# Nanobody design against a DnaJ family chaperone

The target was a molecular chaperone of the DnaJ family from the Rhizobium/Agrobacterium group.

Target sequence, possibly a single domain: MDLQRRKLKVLEAKAFETLDLSPDATPEEIRSRYKQRLKMHHPDANHGERNSEDELRASIDAHKILKLNGFC

Starting nanobody, numbered sequentially along the chain: QVQLVESGGGLVQPRGSLRLSCAASGFTVIDYITSWYRQAPGKEREMVSTIWPLDDDANYSDSVKGRFTISRDNAKNTVYLHMNSLKPEDTAVYYCNADGADGNPWGQGTQVTVSS

A model of the two together, with the target as the first chain:
């Protein structure tokens, strides 16, 4: 499916922005960036740093939006 | 309803092995961070191991590195903790947690007792 040509909804655009990805990103790029952001912001990966919790939740929410809408 | 159920705990001899299971329902474990924690009597809960979404990459606490292995079976929607070379200090209630799933669910825990 050629998802790159359809107009993005507001939530989809925000999800790509959250993951620091172009809307042209492939499903594999989206999955890889999601994993990278989770590892970067998870407290266990950051030795218990709590100021990453908002970034962790944002990353999870962005991935859910993109997955539900067929981008990955 | 999002739910986690731990099982596989029991009484084991030192240097023995156990496999703990964390069965999930209401969400798919491959998409979320799953961790095992443990809490011994009189101690704070501590992280044991974490498995990351989408691949088999994992982290371990220093106290269990080389002895414990976390894994995931996506067909059974279950995360495992394979515990080898068990020591009395591994005695604890073991909990699994799925970070990022609705409500960040915890299981009720499973008791592991290593005889001394």
């Amino acid at each position: 499916m050629d998802l790159q040509r359809r107009k993005l909804k507001v939530l989809e655009a925000k999800a790509f922005e959250t993951l620091d990805l172009s809307p042209d990103a492939t499903p594999e790029e989206i999955r890889s960036r999601y994993k990278q952001r989770l590892k970067m912001h998870h407290p266990d990966a950051n030795h218990g740093e709590r100021n990453s919790e908002d970034e962790l939740r944002a990353s999870i929410d962005a991935h859910k939006i993109l997955k539900l809408n067929g981008f990955c | 309803q999002v739910q986690l159920v731990e099982s596989g705990g029991g009484l084991v001899q030192p240097r023995g092995s156990l496999r703990l299971s964390c069965a999930a329902s209401g969400f798919t474990v491959i998409d979320y961070i799953t961790s095992w924690y443990r809490q011994a009597p009189g101690k704070e809960r501590e992280m044991v191991s974490t498995i990351w979404p989408l691949d088999d990459d994992a982290n371990y606490s220093d106290s269990v590195k080389g002895r414990f292995t976390i894994s995931r079976d996506n067909a059974k929607n279950t995360v495992y903790l394979h515990m080898n070379s068990l020591k009395p200090e591994d005695t604890a209630v073991y909990y699994c947690n799925a970070d990022g799933a609705d409500g960040n669910p915890w299981g009720q825990g499973t008791q592991v007792t290593v005889s001394s």

All structures and binding effects here were computed rather than measured, and they may be mistaken.

## Side chains in CDR1 and CDR3

The first candidate carried Asp31Val in the binder's CDR1 and ranked worse than the starting design. Neither version could be placed on the target with confidence, so no contacts could explain the cost of trading a carboxylate for a branched hydrocarbon. Asp31 was kept.

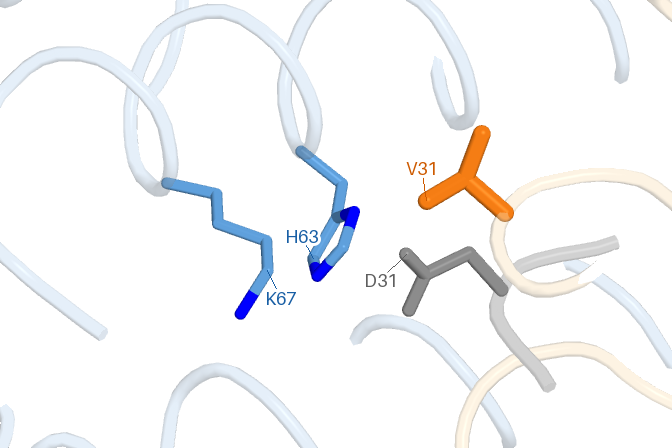
Asp31Val, with the old side chain in gray, the new one in orange, and target His63 and Lys67 in blue. Each close-up shows one of several predicted models, with close polar atoms joined by dashes; the description keeps to bonds found in a majority of the models.

Gly100Phe, in CDR3, ranked better than the start and became the best design so far. With glycine the binder had no reliable placement, whereas Phe100 lay in glancing contact with target Arg57 and Ile60. So light a touch hardly accounted for the gain. Glycine is unusually flexible, and replacing it may have helped by restricting the shapes open to the loop.

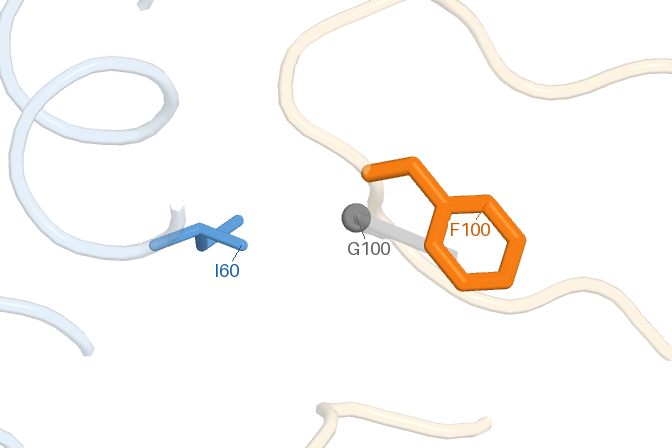
Gly100Phe in the binder, shown with target Ile60.

Made on that design, Tyr32Phe in CDR1 ranked worse. Tyr32 had rested against target Ile60, but with phenylalanine the binder's position became uncertain again. The two side chains differ only by a hydroxyl, which suggested that the polar tip mattered, although no hydrogen bond was identified to explain why. The tyrosine stayed.

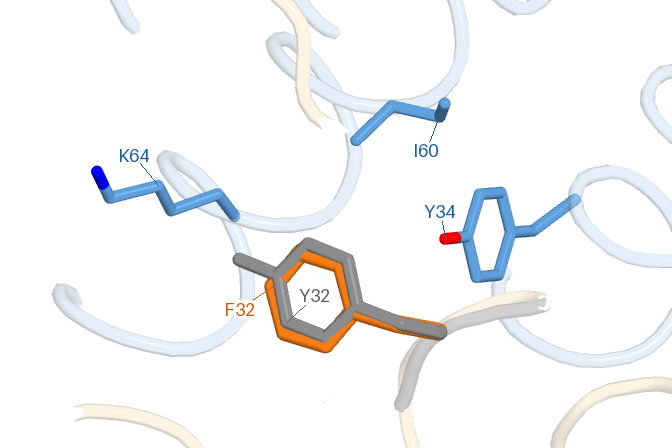
Tyr32Phe in the binder, shown with target Tyr34, Ile60 and Lys64.

## Position 54 in CDR2

With Leu54Phe, the next candidate ranked far better, and the mutation was carried forward alongside Gly100Phe. Leu54 had packed only against target Arg31. Phe54 kept that contact and also reached target Tyr34 and His63, while binder Asp57 gained a salt bridge to target Lys35.

A flat aromatic ring offers a broader face than leucine, and it can lie against an arginine side chain as well as against other rings. Here it probably filled out a patch formed by helical residues far apart in the target's sequence.

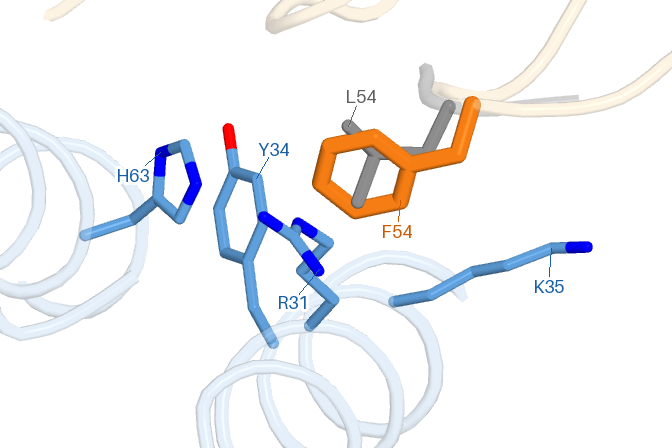
Leu54Phe in the binder, shown with target Arg31, Tyr34, Lys35 and His63.

Phe54Glu ranked far worse than this new best design so far. The ring's packing against target Arg31, Tyr34 and His63 gave way to a complex with no dependable arrangement. An acid might seem a natural partner for arginine, but glutamate presumably could not replace the aromatic surface, and its charge would be costly to shield from water.

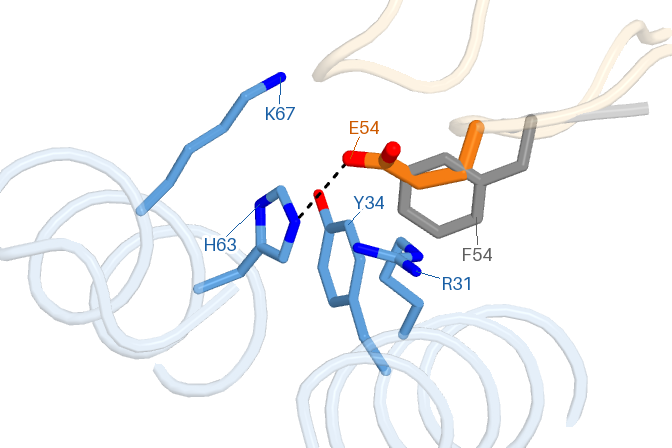
Phe54Glu in the binder, shown with target Arg31, Tyr34, His63 and Lys67.

The shorter acid, introduced by Phe54Asp, ranked worse than phenylalanine. Asp54 packed against target Arg31 and formed a salt bridge with it, but did not reach Tyr34 or His63. Elsewhere, binder Phe100 gained a backbone hydrogen bond to target Arg57, binder Ala101 stopped packing on that arginine, and binder Asp57 lost its bridge to target Lys35. A well-matched charge was apparently worth less here than a ring spanning the patch, and Phe54 was retained.

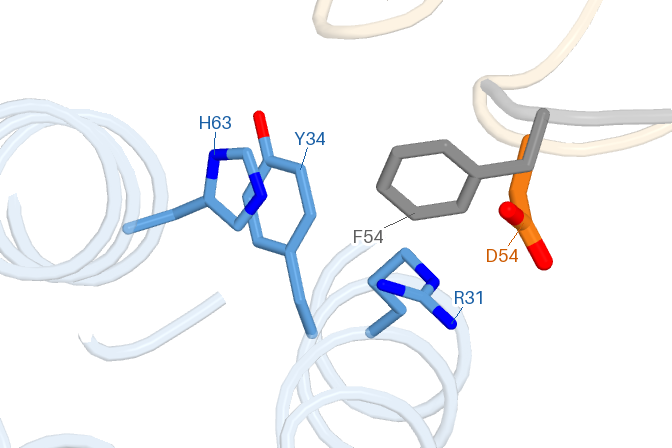
Phe54Asp in the binder, shown with target Arg31, Tyr34 and His63.

## The binder's Tyr32 and Trp52

Tyr32Lys, in CDR1, ranked worse than the best design so far. Where tyrosine had leaned on target Ile60, lysine found no lasting partner. Packing also disappeared between binder Asp31 and target Lys67, binder Pro53 and target Tyr34, and binder Ala101 and target Arg57. The losses thus reached every CDR. Together with the phenylalanine result, they suggested that the whole tyrosine, ring and hydroxyl, helped to seat the binder.

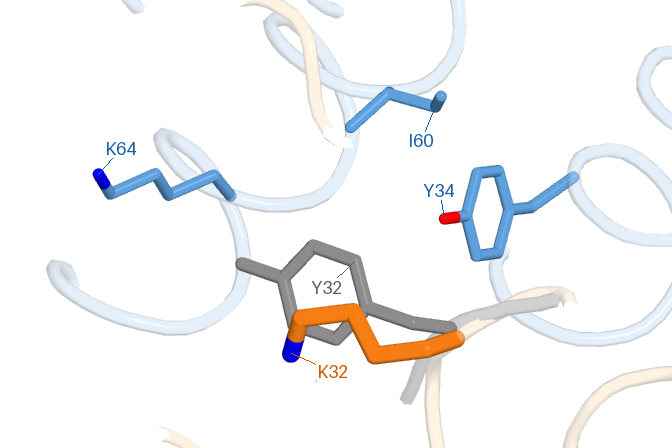
Tyr32Lys in the binder, shown with target Tyr34, Ile60 and Lys64.

The candidate with Trp52Asp in CDR2 ranked worse. Tryptophan had covered target Leu38, Lys39 and His42, whereas aspartate packed against target Lys35 and Lys39 and formed salt bridges with them. Binder Phe54 and Asp99 gained packing on target Lys35 and His42, respectively. However, binder Pro53 came away from target Tyr34 and Leu38, and binder Asp57 lost its bridge to target Lys39.

The new acid may partly have competed with Asp57 for a lysine that was already paired, while giving up a large nonpolar surface. A new salt bridge has to be weighed against whatever it displaces.

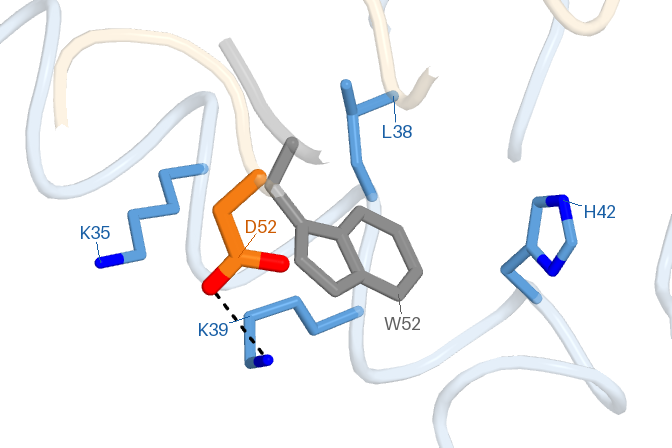
Trp52Asp in the binder, shown with target Lys35, Leu38, Lys39 and His42.

## Smaller side chains in CDR1 and CDR2

Asp31Leu gave a candidate that ranked far worse. In the best design so far, binder Asp31 made a backbone hydrogen bond to target Tyr34, packed against target His63 and Lys67, and formed a salt bridge with that lysine. With leucine, no convincing binding arrangement emerged. Leucine branches much as aspartate does but has no charge, so this result, like the earlier one with valine, pointed to a preference for the carboxylate over a hydrocarbon.

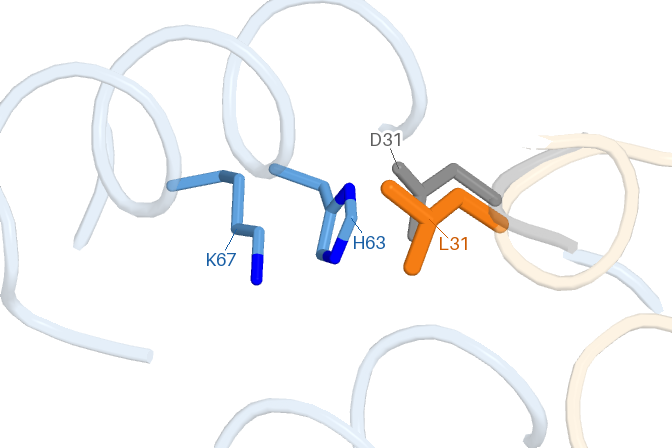
Asp31Leu in the binder, shown with target His63 and Lys67.

In CDR2, Pro53Ser ranked far worse. Proline had sat against target Tyr34 and Leu38, and the serine variant could not be positioned reliably. Proline supplies a compact nonpolar ring and also restrains the backbone. Serine does neither, so it may have both removed direct packing and loosened the turn that presented binder Trp52 and Phe54.

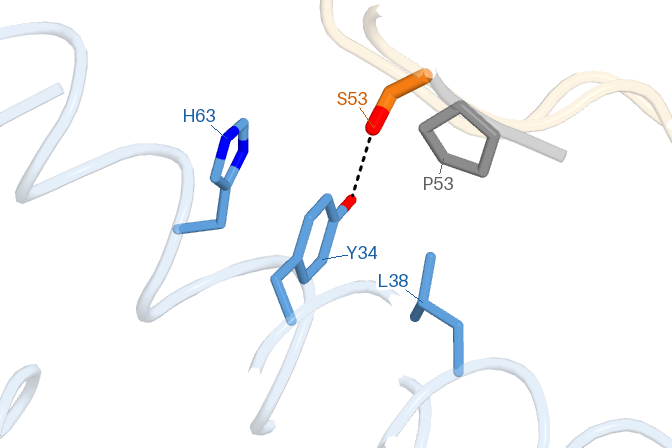
Pro53Ser in the binder, shown with target Tyr34, Leu38 and His63.

Thr50Asp, earlier in the same loop, ranked far worse. Thr50 had made no persistent contact with the target, yet replacing it left the whole binder without a clear placement. Direct contacts did not explain this. The threonine may have supported the loop, or the added negative charge may have been unwelcome near target Asp44.

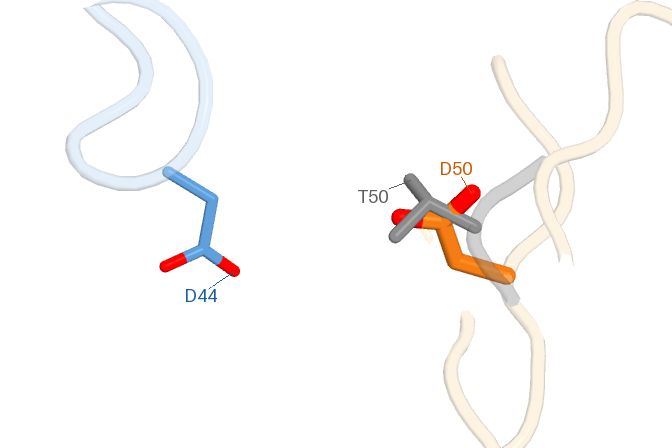
Thr50Asp in the binder, shown with target Asp44.

Next came Pro53Gln, which ranked far worse than the best design so far. In place of proline's fit against target Tyr34 and Leu38, there was no well-defined complex. Glutamine is longer than serine, but the extra reach did not rescue the position, consistent with a need for proline's shape or rigidity.

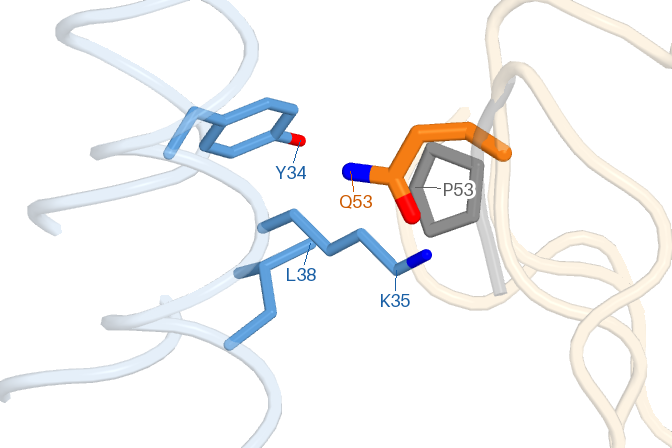
Pro53Gln in the binder, shown with target Tyr34, Lys35 and Leu38.

## Position 99 in CDR3

The charge reversal Asp99Arg ranked better, and it joined Leu54Phe and Gly100Phe in the best design so far. Asp99 had made a hydrogen bond to target His42. Arg99 instead formed a salt bridge with target Glu53, and binder Ala101 gained packing against target Asp61.

The target's charge was not uniform across the site. Binder Asp31 and Asp57 faced lysines, but CDR3 lay near a helical stretch that also carried acids. Arginine probably suited this position because it had both the charge and the length to engage one of them.

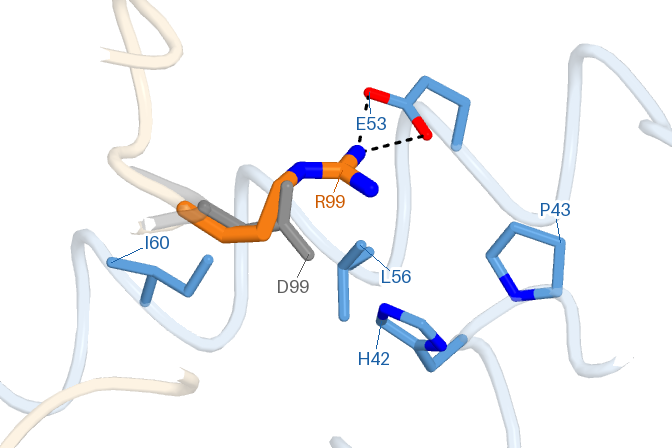
Asp99Arg in the binder, shown with target His42, Pro43, Glu53, Leu56 and Ile60.

## Binder residues around target Tyr34 and Leu38

Against the design now carrying Arg99, Pro53Lys ranked far worse. Proline had packed on target Tyr34 and Leu38, whereas the lysine variant had no trustworthy position on the target. A positive charge near target Lys35 might have contributed. However, neutral serine and glutamine had also ranked far worse, so loss of the proline ring was the simpler explanation for all of them.

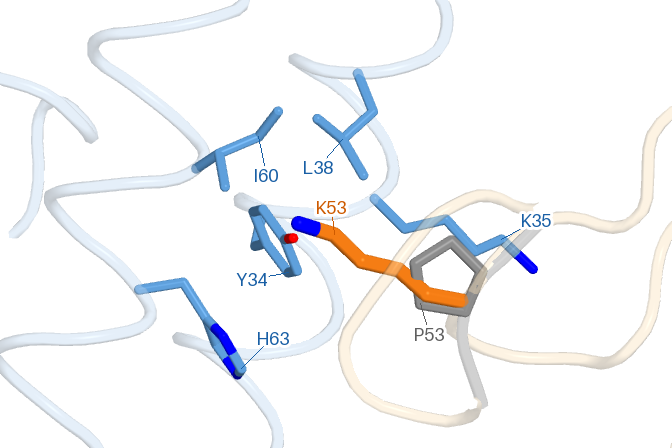
Pro53Lys, with the variant laid onto the earlier design's pose, shown with target Tyr34, Lys35, Leu38, Ile60 and His63.

Trp52Ser produced a candidate that ranked far worse. Tryptophan had spread across target Lys35, Leu38, Lys39 and His42, while serine only grazed Lys35. Binder Asp57 also lost its salt bridge to that lysine. New packing of binder Arg99 on target Leu56 and binder Ala101 on target Ile60 did not make up the difference.

Lysines have long hydrocarbon stems, so even a charged patch can offer a good surface for an indole ring. Both small replacements for Trp52 gave up that broad coverage, and aspartate may have suffered less because its salt bridges partly compensated.

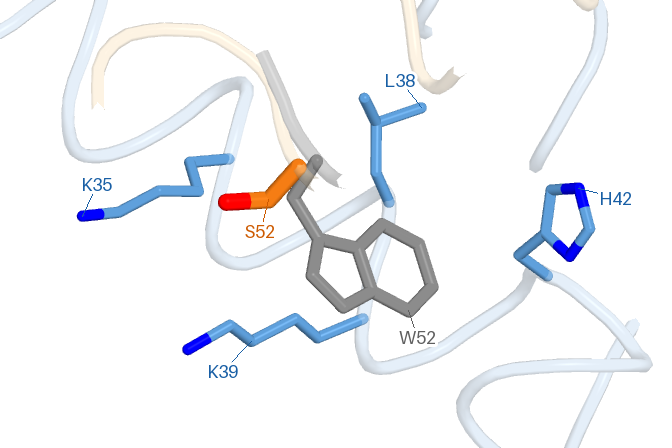
Trp52Ser in the binder, shown with target Lys35, Leu38, Lys39 and His42.

Back in CDR1, Asp31Ser ranked worse. Serine preserved the backbone hydrogen bond to target Tyr34, but lost the packing on target His63 and Lys67 and the salt bridge to the latter. Binder Ala101 picked up a contact with target Ile60. Since the backbone bond survived, the decline probably reflected the missing side-chain interactions, in line with the valine and leucine results.

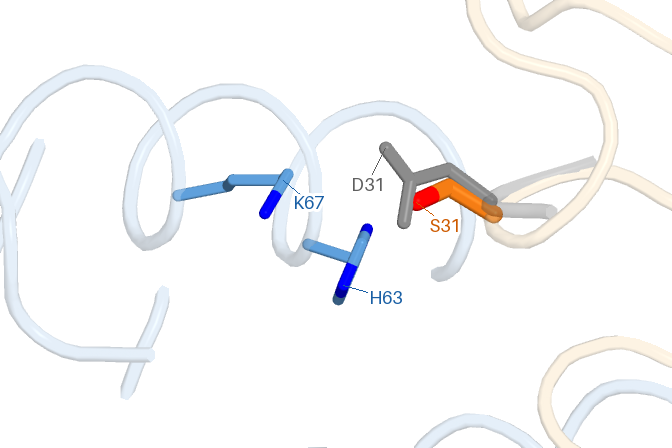
Asp31Ser in the binder, shown with target His63 and Lys67.

The Phe54Gln candidate ranked worse. Glutamine still lay against target Arg31 but no longer met Tyr34 or His63. Binder Asp55, Asp57 and Ala101 gained packing on target Lys35, Lys39 and Ile60, respectively, while Asp57 lost its salt bridge to Lys35. Leucine, aspartate and glutamine had each reached only the arginine, which strengthened the inference that phenylalanine's advantage came from also touching the target's rings.

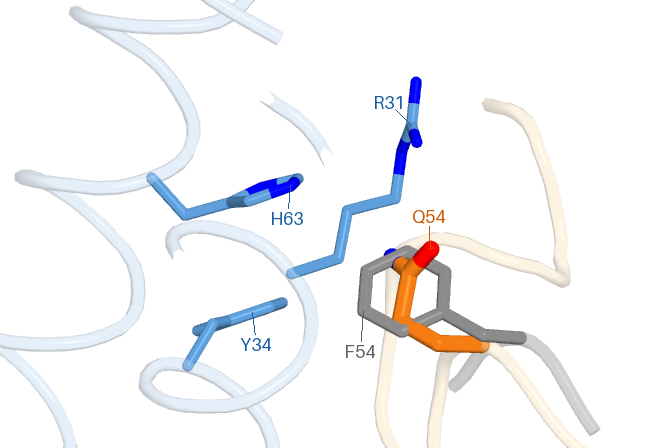
Phe54Gln in the binder, shown with target Arg31, Tyr34 and His63.

## Binder position 59 and the target loop

Asn59Tyr, in CDR2, ranked about the same as the best design so far and was not adopted. Asparagine had only brushed target Asp44, whereas tyrosine packed against target Ala45. Meanwhile, the salt bridge between binder Asp57 and target Lys35 disappeared. The gain and the loss may have offset each other, or this edge of the interface may have mattered little.

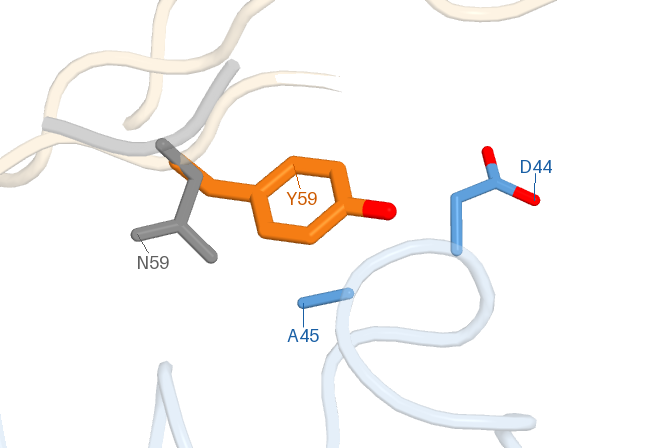
Asn59Tyr in the binder, shown with target Asp44 and Ala45.

Asn59Arg left the ranking essentially unchanged. In place of asparagine's faint contact, arginine packed against target Asp44 and made a hydrogen bond to its backbone. Binder Asp57 again lost its bridge to target Lys35, and binder Ala101 lost its backbone hydrogen bond to target Arg57. As with tyrosine, closer contact with the target loop came with losses elsewhere, and Asn59 stayed.

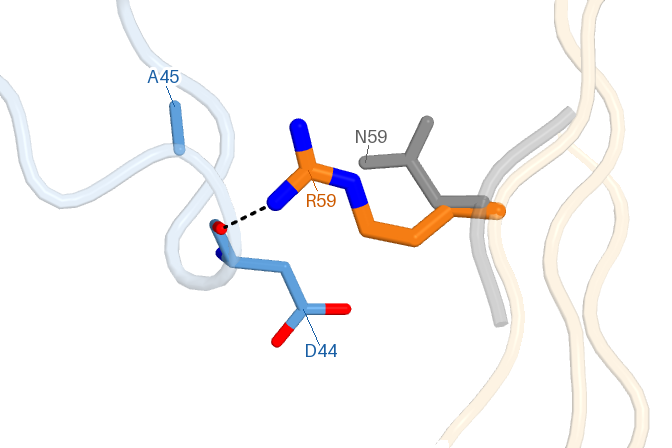
Asn59Arg in the binder, shown with target Asp44 and Ala45.

## The interface as a whole

The best design overall combined Leu54Phe, Asp99Arg and Gly100Phe. It ranked far better than the start, and its interface was predicted with moderate confidence.

Final sequence: QVQLVESGGGLVQPRGSLRLSCAASGFTVIDYITSWYRQAPGKEREMVSTIWPFDDDANYSDSVKGRFTISRDNAKNTVYLHMNSLKPEDTAVYYCNARFADGNPWGQGTQVTVSS

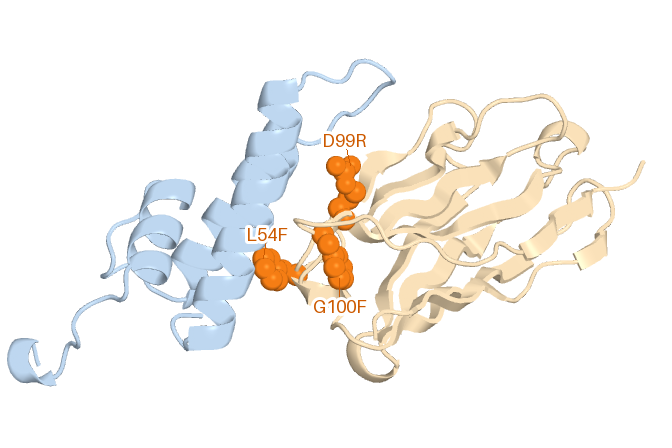
The whole final complex, with the target in pale blue, the binder in pale orange, and the side chains that differ from the start as orange spheres.

The predictions favored a CDR2 with a proline between two aromatic residues. Binder Trp52 covered target Lys35, Leu38, Lys39 and His42, binder Pro53 fitted against target Tyr34 and Leu38, and binder Phe54 spanned target Arg31, Tyr34 and His63. Acids sat beside this core, with binder Asp55 paired to target Lys35 and binder Asp57 to target Lys35 and Lys39, although neither acid was tested by mutation.

In CDR1, the predictions favored aspartate at position 31, opposite target Lys67, and tyrosine at 32, against target Ile60. Binder Ile33, also untested, added packing on target Leu38 and His42. In CDR3, they favored arginine at 99 to reach target Glu53, and phenylalanine over glycine at 100, perhaps for loop shape. Binder Ala101 contributed a backbone hydrogen bond to target Arg57 and packed on target Asp61.

The predictions argued against replacing the binder's Pro53, removing its charge at 31, altering Tyr32 or putting an acid at 50, and the larger side chains tried at 59 brought no net benefit. At binder positions 52 and 54, they favored broad aromatic packing over every polar or acidic replacement tried, even those that formed new salt bridges.